# Designing a nanobody against an anti-sigma factor antagonist

The starting design is a 116-residue nanobody whose three binding loops, CDR1 to CDR3, rest on a mostly helical face of an anti-sigma factor antagonist from a Flavobacteriales bacterium. All structures and binding outcomes here are computed, not measured.

Target: MEFNYTLDKKKKHTVVKLIGNLIAENQTTELLNDIDEHIVDSFIYFVVDLSELDHMNSNGLNILINILTKSRNAGGETVITGLSEKISKLIVITKLNTVFAIADNQEEAVGMFNKEESWL

Starting binder: EVQLVESGGGLVQAGGSLGLSCSASGLTSDIIWMGWYRQAPGKQREFVARIINGVYIDYADTVKGRFTISRDNAKNTVYLQMNSLKPEDTAVYYCSSFVLDLGEYWGQGTLVTVSS

A model of the two together, with the target as the first chain:
């Protein structure tokens, strides 16, 4: 079971790509530490791209909520993109669709950041 | 087998405070969220507050600044502290939880009455 992630700093936001199978707790610890480092560097807007995530369990939901919480506590925001049908259904069934900001692609996600005071 | 048990409801004067608690038992999977909904007579059940994954807290606009939700993860217990209560807060308050792969669970409800 393999999981990988990348963090790619753009002009004003970070793109977090999750890849493979997110099922183990220790995978999330390292990612969350990396998120904290980006926040220290004043990158408080995140686009989380799930297009290459094949499977996730409760740890996957935990990481999404933690990223959202960290970014919002810093005055930023997190937008989710690249949802598979399976993951989209999980978000709706759990009633988390009212919590996450969801966009079709990174360009739309950046458009949603334009409403944020600290983004400008 | 999953059971949610509320306690703490009662009668309180407007401007007063009341604390509710809810204990979860029989869990065989991860809790996605725990929280509170309420239903006044003749009205639809409405969201009040929830804690998602132990870290993210979400409140209805009508209770922000007056209600505080907290959770004791070791006991799978969530608390709702209600301050500055108004007659509009009168309702049956339900504990609710979503458990991964099992779905949504509800307690029996506890009545909160706020007199003017």
């Amino acid at each position: 079971m393999e999981f990988n992630y990348t963090l790619d700093k753009k002009k004003k936001h970070t793109v977090v790509k999750l890849i493979g199978n997110l099922i183990a707790e220790n995978q999330t610890t390292e990612l969350l530490n990396d998120i904290d480092e980006h926040i220290v560097d004043s990158f408080i807007y995140f686009v989380v791209d799930l297009s290459e995530l094949d499977h996730m369990n409760s740890n996957g939901l935990n990481i999404l909520i933690n990223i959202l919480t960290k970014s919002r506590n810093a005055g930023g925001e997190t937008v989710i993109t690249g949802l598979s049908e399976k993951i989209s259904k999980l978000i709706v069934i759990t009633k988390l669709n009212t919590v996450f900001a969801i966009a079709d692609n990174q360009e739309e996600a950046v458009g949603m950041f334009n409403k944020e005071e600290s983004w400008l | 087998e999953v059971q949610l048990v509320e306690s703490g409801g009662g009668l309180v004067q407007a401007g007063g405070s009341l604390g509710l608690s809810c204990s979860a038992s029989g869990l065989t999977s991860d809790i996605i969220w725990m929280g509170w909904y309420r239903q006044a007579p003749g009205k639809q059940r409405e969201f009040v507050a929830r804690i998602i994954n132990g870290v993210y807290i979400d409140y209805a606009d009508t209770v922000k600044g007056r209600f505080t939700i907290s959770r004791d993860n070791a006991k799978n217990t969530v608390y709702l502290q209600m301050n500055s209560l108004k007659p509009e807060d009168t309702a049956v308050y339900y504990c609710s939880s979503f458990v991964l792969d099992l779905g949504e669970y509800w307690g029996q409800g506890t009545l909160v009455t706020v007199s003017s």

Numbering runs sequentially along each chain, with no antibody scheme. In CDR1, binder D30 hydrogen-bonds to target S58, while binder I32 and W33 meet target T94. CDR2 covers a hydrophobic patch formed by target I65, L68, L96 and V99. In CDR3, binder F98 lies against target I93 and T94, and binder E104 forms a salt bridge with target K95.

Each step mutates the working design, the best one so far.

## CDR3 beside target S58

Step 1. Does L100E make the binder stick better to the target?

Result: No, predicted binding stays roughly where it was. Binder L100 rests against target S58. Glutamate keeps that contact and adds a hydrogen bond to the serine, but binder I32 loses its packing with target T94. The gain and loss may cancel, and leucine stays.

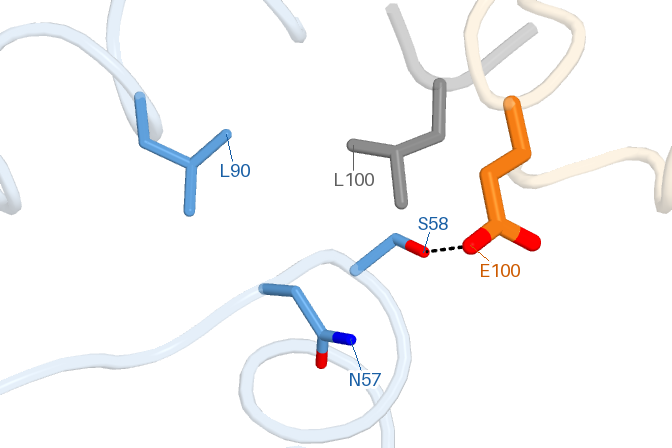
L100E near target N57, S58 and L90, with the old side chain in gray, the new one in orange and target residues in blue. In every panel, a dashed line is a polar contact in that particular model; the text counts only contacts that most of the models share.

## CDR2 over the hydrophobic patch

Step 2. Does Y56R give the target a stronger partner than the working design?

Result: No, a weaker one is predicted. Binder Y56 lies against target L68 and V99 and hydrogen-bonds to target R72. The arginine variant cannot be placed reliably, perhaps because it brings a positive charge close to both R72 and a nonpolar surface.

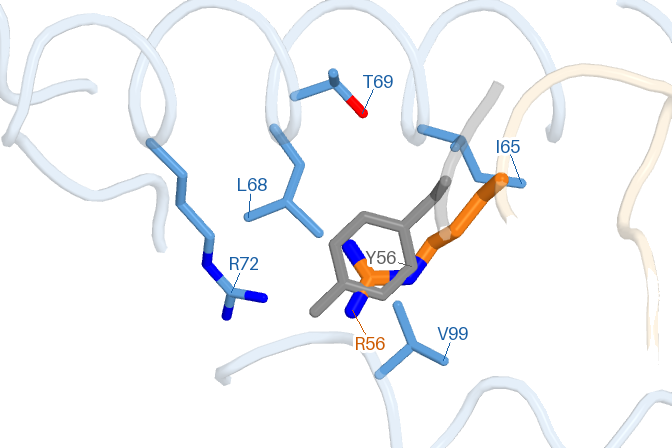
Y56R among target I65, L68, T69, R72 and V99.

Step 3. What happens to affinity when V55E, Y56R and F98W are introduced together?

Result: Predicted affinity falls, and no dependable binding mode emerges. Binder V55, which only grazes target I65, N66 and T69, becomes charged, and the ring facing target I93 and T94 grows. Y56R is unfavorable alone, so the effects of its companions remain unknown.

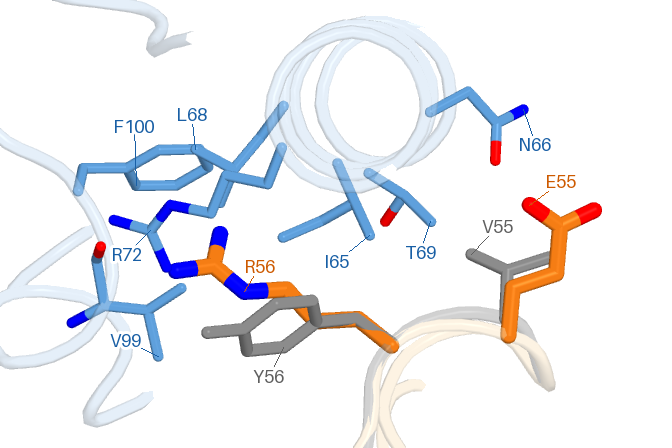
Y56R and V55E overlaid on the earlier pose, near target I65, N66, T69 and R72.

Step 4. Does combining I32V, I52Q and Y56R weaken binding?

Result: Yes, it is predicted to, and the binder's placement is uncertain. Valine shortens the side chain touching target T94, while glutamine puts a polar amide where binder I52 meets target I65, L96 and V99. Either could cost packing, but Y56R again obscures their roles.

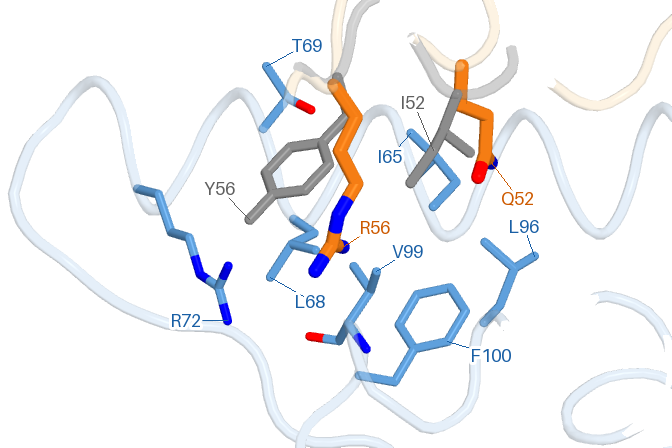
Y56R and I52Q overlaid on the earlier pose, near target I65, L68, R72, L96 and V99.

## Along target I93 to V99

Step 5. Does W33Y help the binder hold the target?

Result: No, it makes predicted binding worse. Binder W33 hydrogen-bonds to the backbone of target T94 and leans on target K95. Tyrosine gives no trustworthy complex. Though also aromatic, it probably cannot put its hydroxyl where tryptophan holds its ring NH.

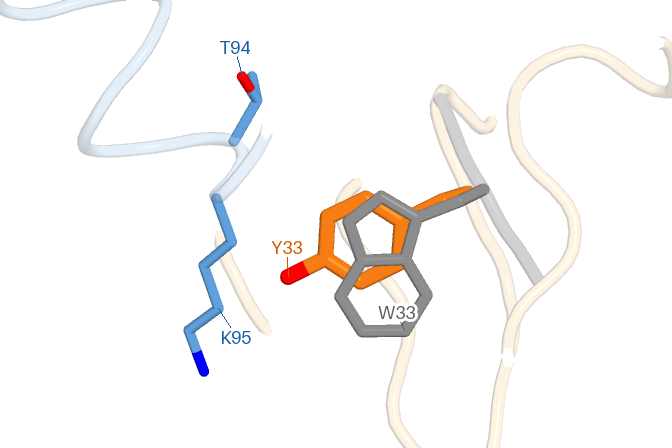
W33Y beside target T94 and K95.

Step 6. Do R50Y, D58Y and F98N make the binder a stronger partner?

Result: No, the predicted partner is weaker, with no settled placement. In CDR2, binder R50 hydrogen-bonds to target T98 and the K95 backbone, while binder D58 just brushes target V99. Both become bulky rings as position 98 loses its own, so the blame cannot be assigned.

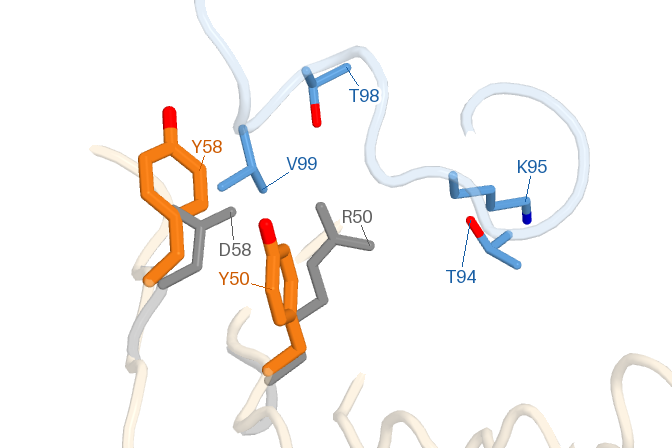
R50Y and D58Y overlaid on the earlier pose, near target T94, K95, T98 and V99.

Step 7. How does affinity respond to W33S, Y56D and F98L?

Result: Computed affinity falls. This set strips aromatic rings from all three loops, where they meet target K95, L68, V99, I93 and T94, and leaves no reliable complex. Aspartate could in principle pair with target R72, but any such benefit appears insufficient.

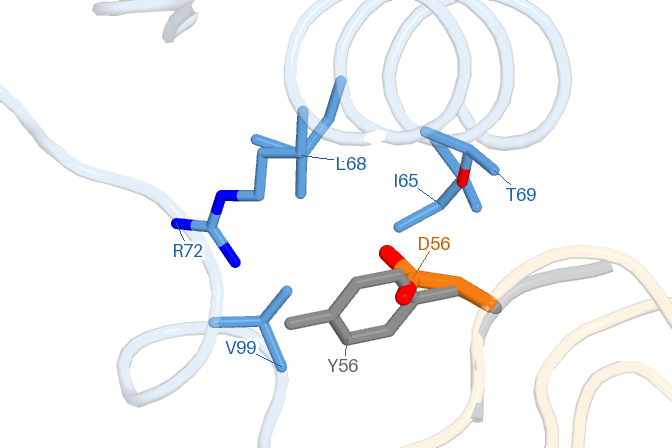
Y56D overlaid on the earlier pose, near target I65, L68, R72 and V99.

Step 8. Does D58Y alone weaken binding?

Result: Yes, in the prediction it does. Binder D58 makes only glancing contact with target V99, and the tyrosine variant has no clear placement. The contacts do not explain this loss.

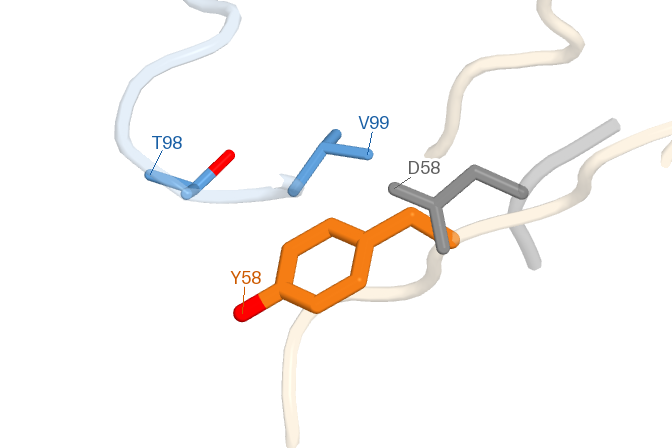
D58Y near target T98 and V99.

Step 9. Does F98Y make the binder stick better?

Result: No, modelled binding is about the same. Tyrosine covers target I93 and T94 as phenylalanine does, and its hydroxyl finds no new partner on the target. The working design is still the starting sequence.

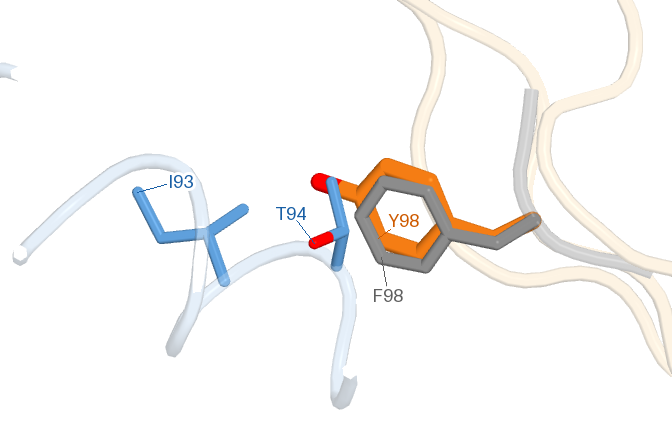
F98Y against target I93 and T94.

## CDR2 between target N62 and V99

Step 10. Does N53F give the target a stronger partner?

Result: Yes, a far stronger one is predicted. Binder N53 hydrogen-bonds to target N62 and touches both N62 and I65. Phenylalanine gives up the bond, keeps both contacts and reaches target S58 and L61. Covering more of this helix, including a hydrophobic leucine, seems to outweigh the polar bond. N53F joins the working design.

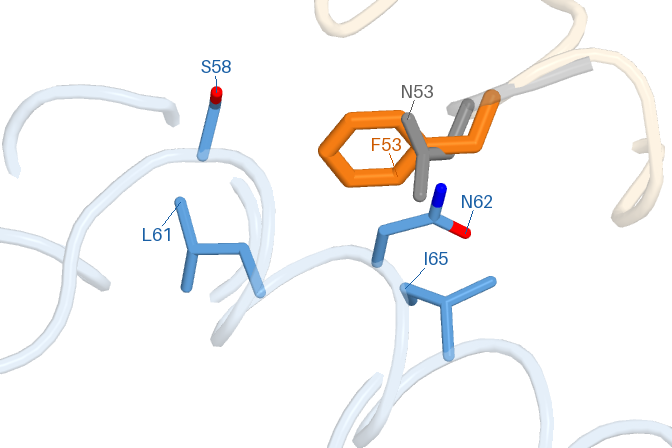
N53F alongside target S58, L61, N62 and I65.

Step 11. What happens to affinity with W33K, R50L and I52L?

Result: Predicted affinity falls sharply, and the complex becomes uncertain. The set removes the binder groups that hydrogen-bond to target T94, K95 and T98, and reshapes the side chain on target I65 and L96. The new lysine may also repel target K95, but no single cause is isolated.

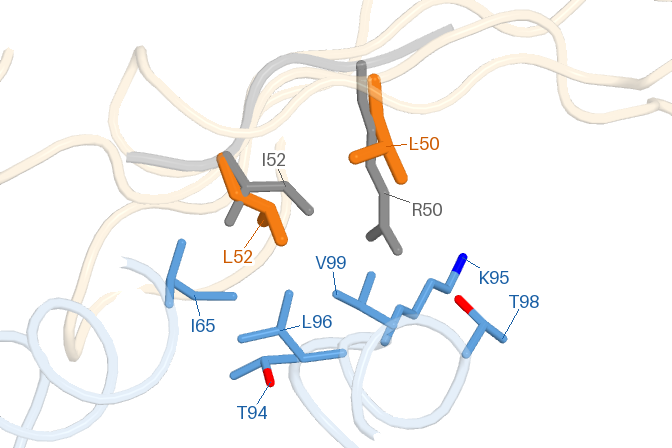
I52L and R50L overlaid on the earlier pose, near target I65, K95, L96 and T98.

Step 12. Does I52S weaken binding?

Result: Yes, by a large predicted margin. Binder I52 sits against target I65 and L96, which the small, polar serine hardly reaches. Binder I32 picks up contact with target L96, apparently too little to replace the lost hydrophobic bulk.

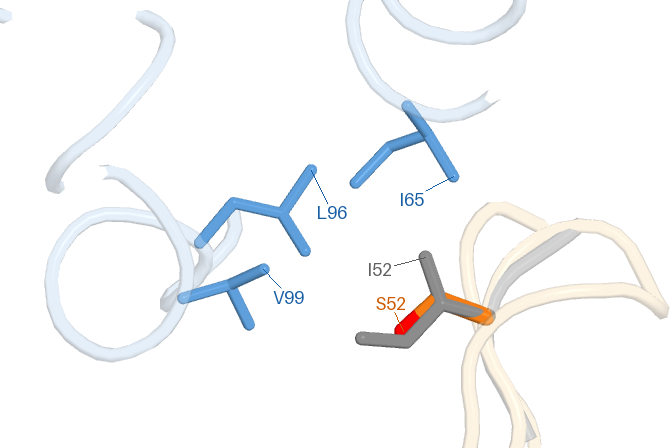
I52S near target I65, L96 and V99.

Step 13. Does Y56V improve the binder's grip?

Result: No, it makes predicted binding much worse. In the working design, binder Y56 hydrogen-bonds to target R72 and touches target V99. Valine yields no reliable placement. Hydrophobicity alone seems insufficient here without tyrosine's reach and hydroxyl.

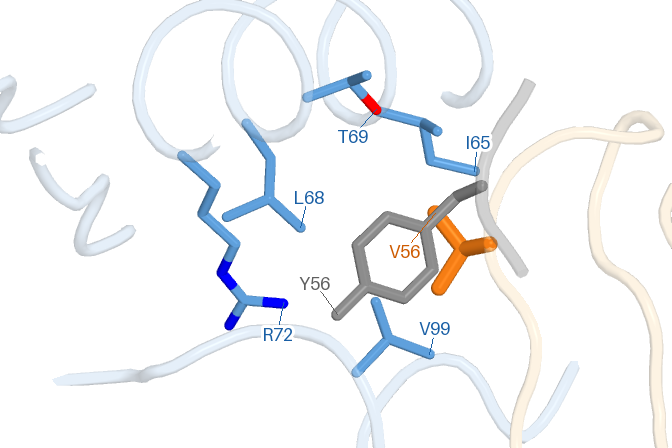
Y56V among target I65, L68, T69, R72 and V99.

Step 14. Does R50K make a stronger partner?

Result: No, a weaker one is expected. Lysine keeps the charge but loses arginine's hydrogen bonds to target T98 and the K95 backbone, merely skimming T98. Binder W33 also loses its packing with target K95, although binder I52 gains target V99. Arginine's longer, branched side chain appears to offer something that charge alone does not, and it stays.

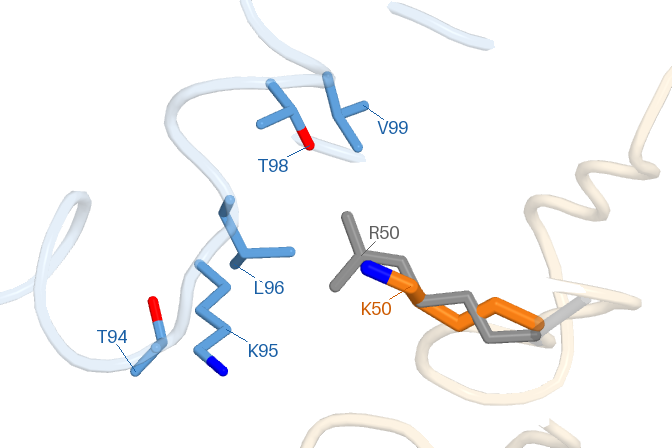
R50K beside target T94, K95, L96, T98 and V99.

## CDR3 and CDR2 around target L90 to L96

Step 15. What happens to affinity when L100F is introduced?

Result: Predicted affinity rises. Where leucine meets only target S58, phenylalanine also reaches target N57 and L90, while binder F53 gives up its contact with target S58. The broader ring probably helps by covering L90, a contact that glutamate does not add in step 1. L100F is carried forward with N53F.

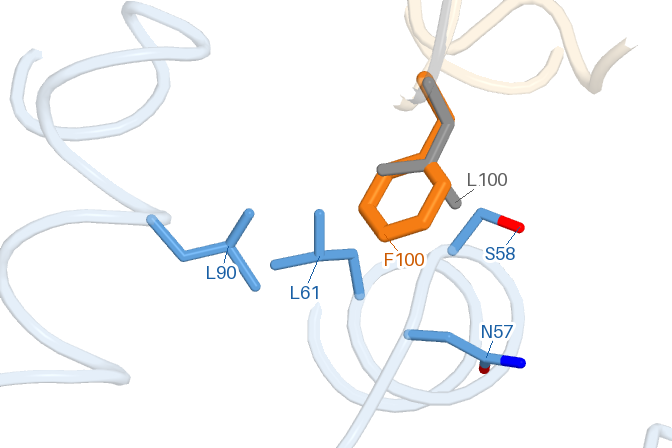
L100F near target N57, S58, L61 and L90.

Step 16. Do I52W, G54D and F98H together weaken binding?

Result: No, they strengthen predicted binding, and all three are kept. Binder W52 retains isoleucine's contacts with target I65 and L96, adds target K95 and V99, and hydrogen-bonds to the target T94 backbone. Binder H98 still covers target I93 and T94 and adds a hydrogen bond to the I93 backbone. Binder position 54 makes no lasting target contact before or after.

Nearby, binder I32 gains contact with target S58. Binder R50 loses both its hydrogen bonds and now lies against the like-charged target K95. The new packing and backbone bonds plausibly outweigh that cost, but no one mutation can take the credit.

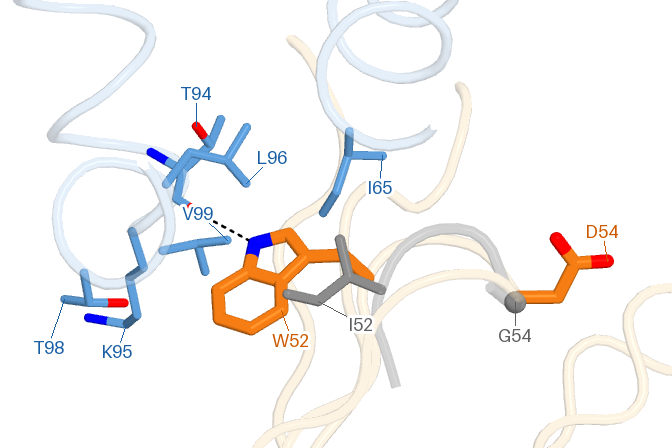
I52W and G54D with target I65, T94, K95, L96, T98 and V99.

## The whole interface

The best design carries I52W, N53F, G54D, F98H and L100F. It is predicted to bind far better than the start, with a confidently modelled interface.

Final binder: EVQLVESGGGLVQAGGSLGLSCSASGLTSDIIWMGWYRQAPGKQREFVARIWFDVYIDYADTVKGRFTISRDNAKNTVYLQMNSLKPEDTAVYYCSSHVFDLGEYWGQGTLVTVSS

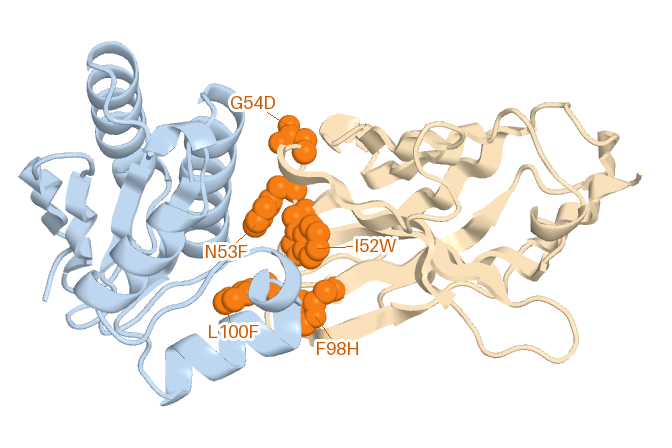
The final complex, with the target in pale blue, the binder in pale orange and side chains that differ from the start as orange spheres.

The predictions favor broad aromatic coverage of this target's helices. The clearest gains come from phenylalanine at binder 53, over target L61, N62 and I65, and at binder 100, reaching target L90. Binder 52 appears to need hydrophobic bulk against target I65 and L96, supplied by isoleucine or, in combination, tryptophan.

They also favor rings that can hydrogen-bond: binder W33 at the target T94 backbone and binder Y56 at target R72. Binder 98 accepts phenylalanine or tyrosine, and histidine within the final combination. Arginine is preferred to lysine at binder 50, although its hydrogen bonds are absent from the final design. Binder D30 and E104 keep their polar contacts but are untested.

The changes predicted to be worth avoiding are a small polar residue at binder 52, arginine or valine at binder 56, and tyrosine in place of binder W33 or D58.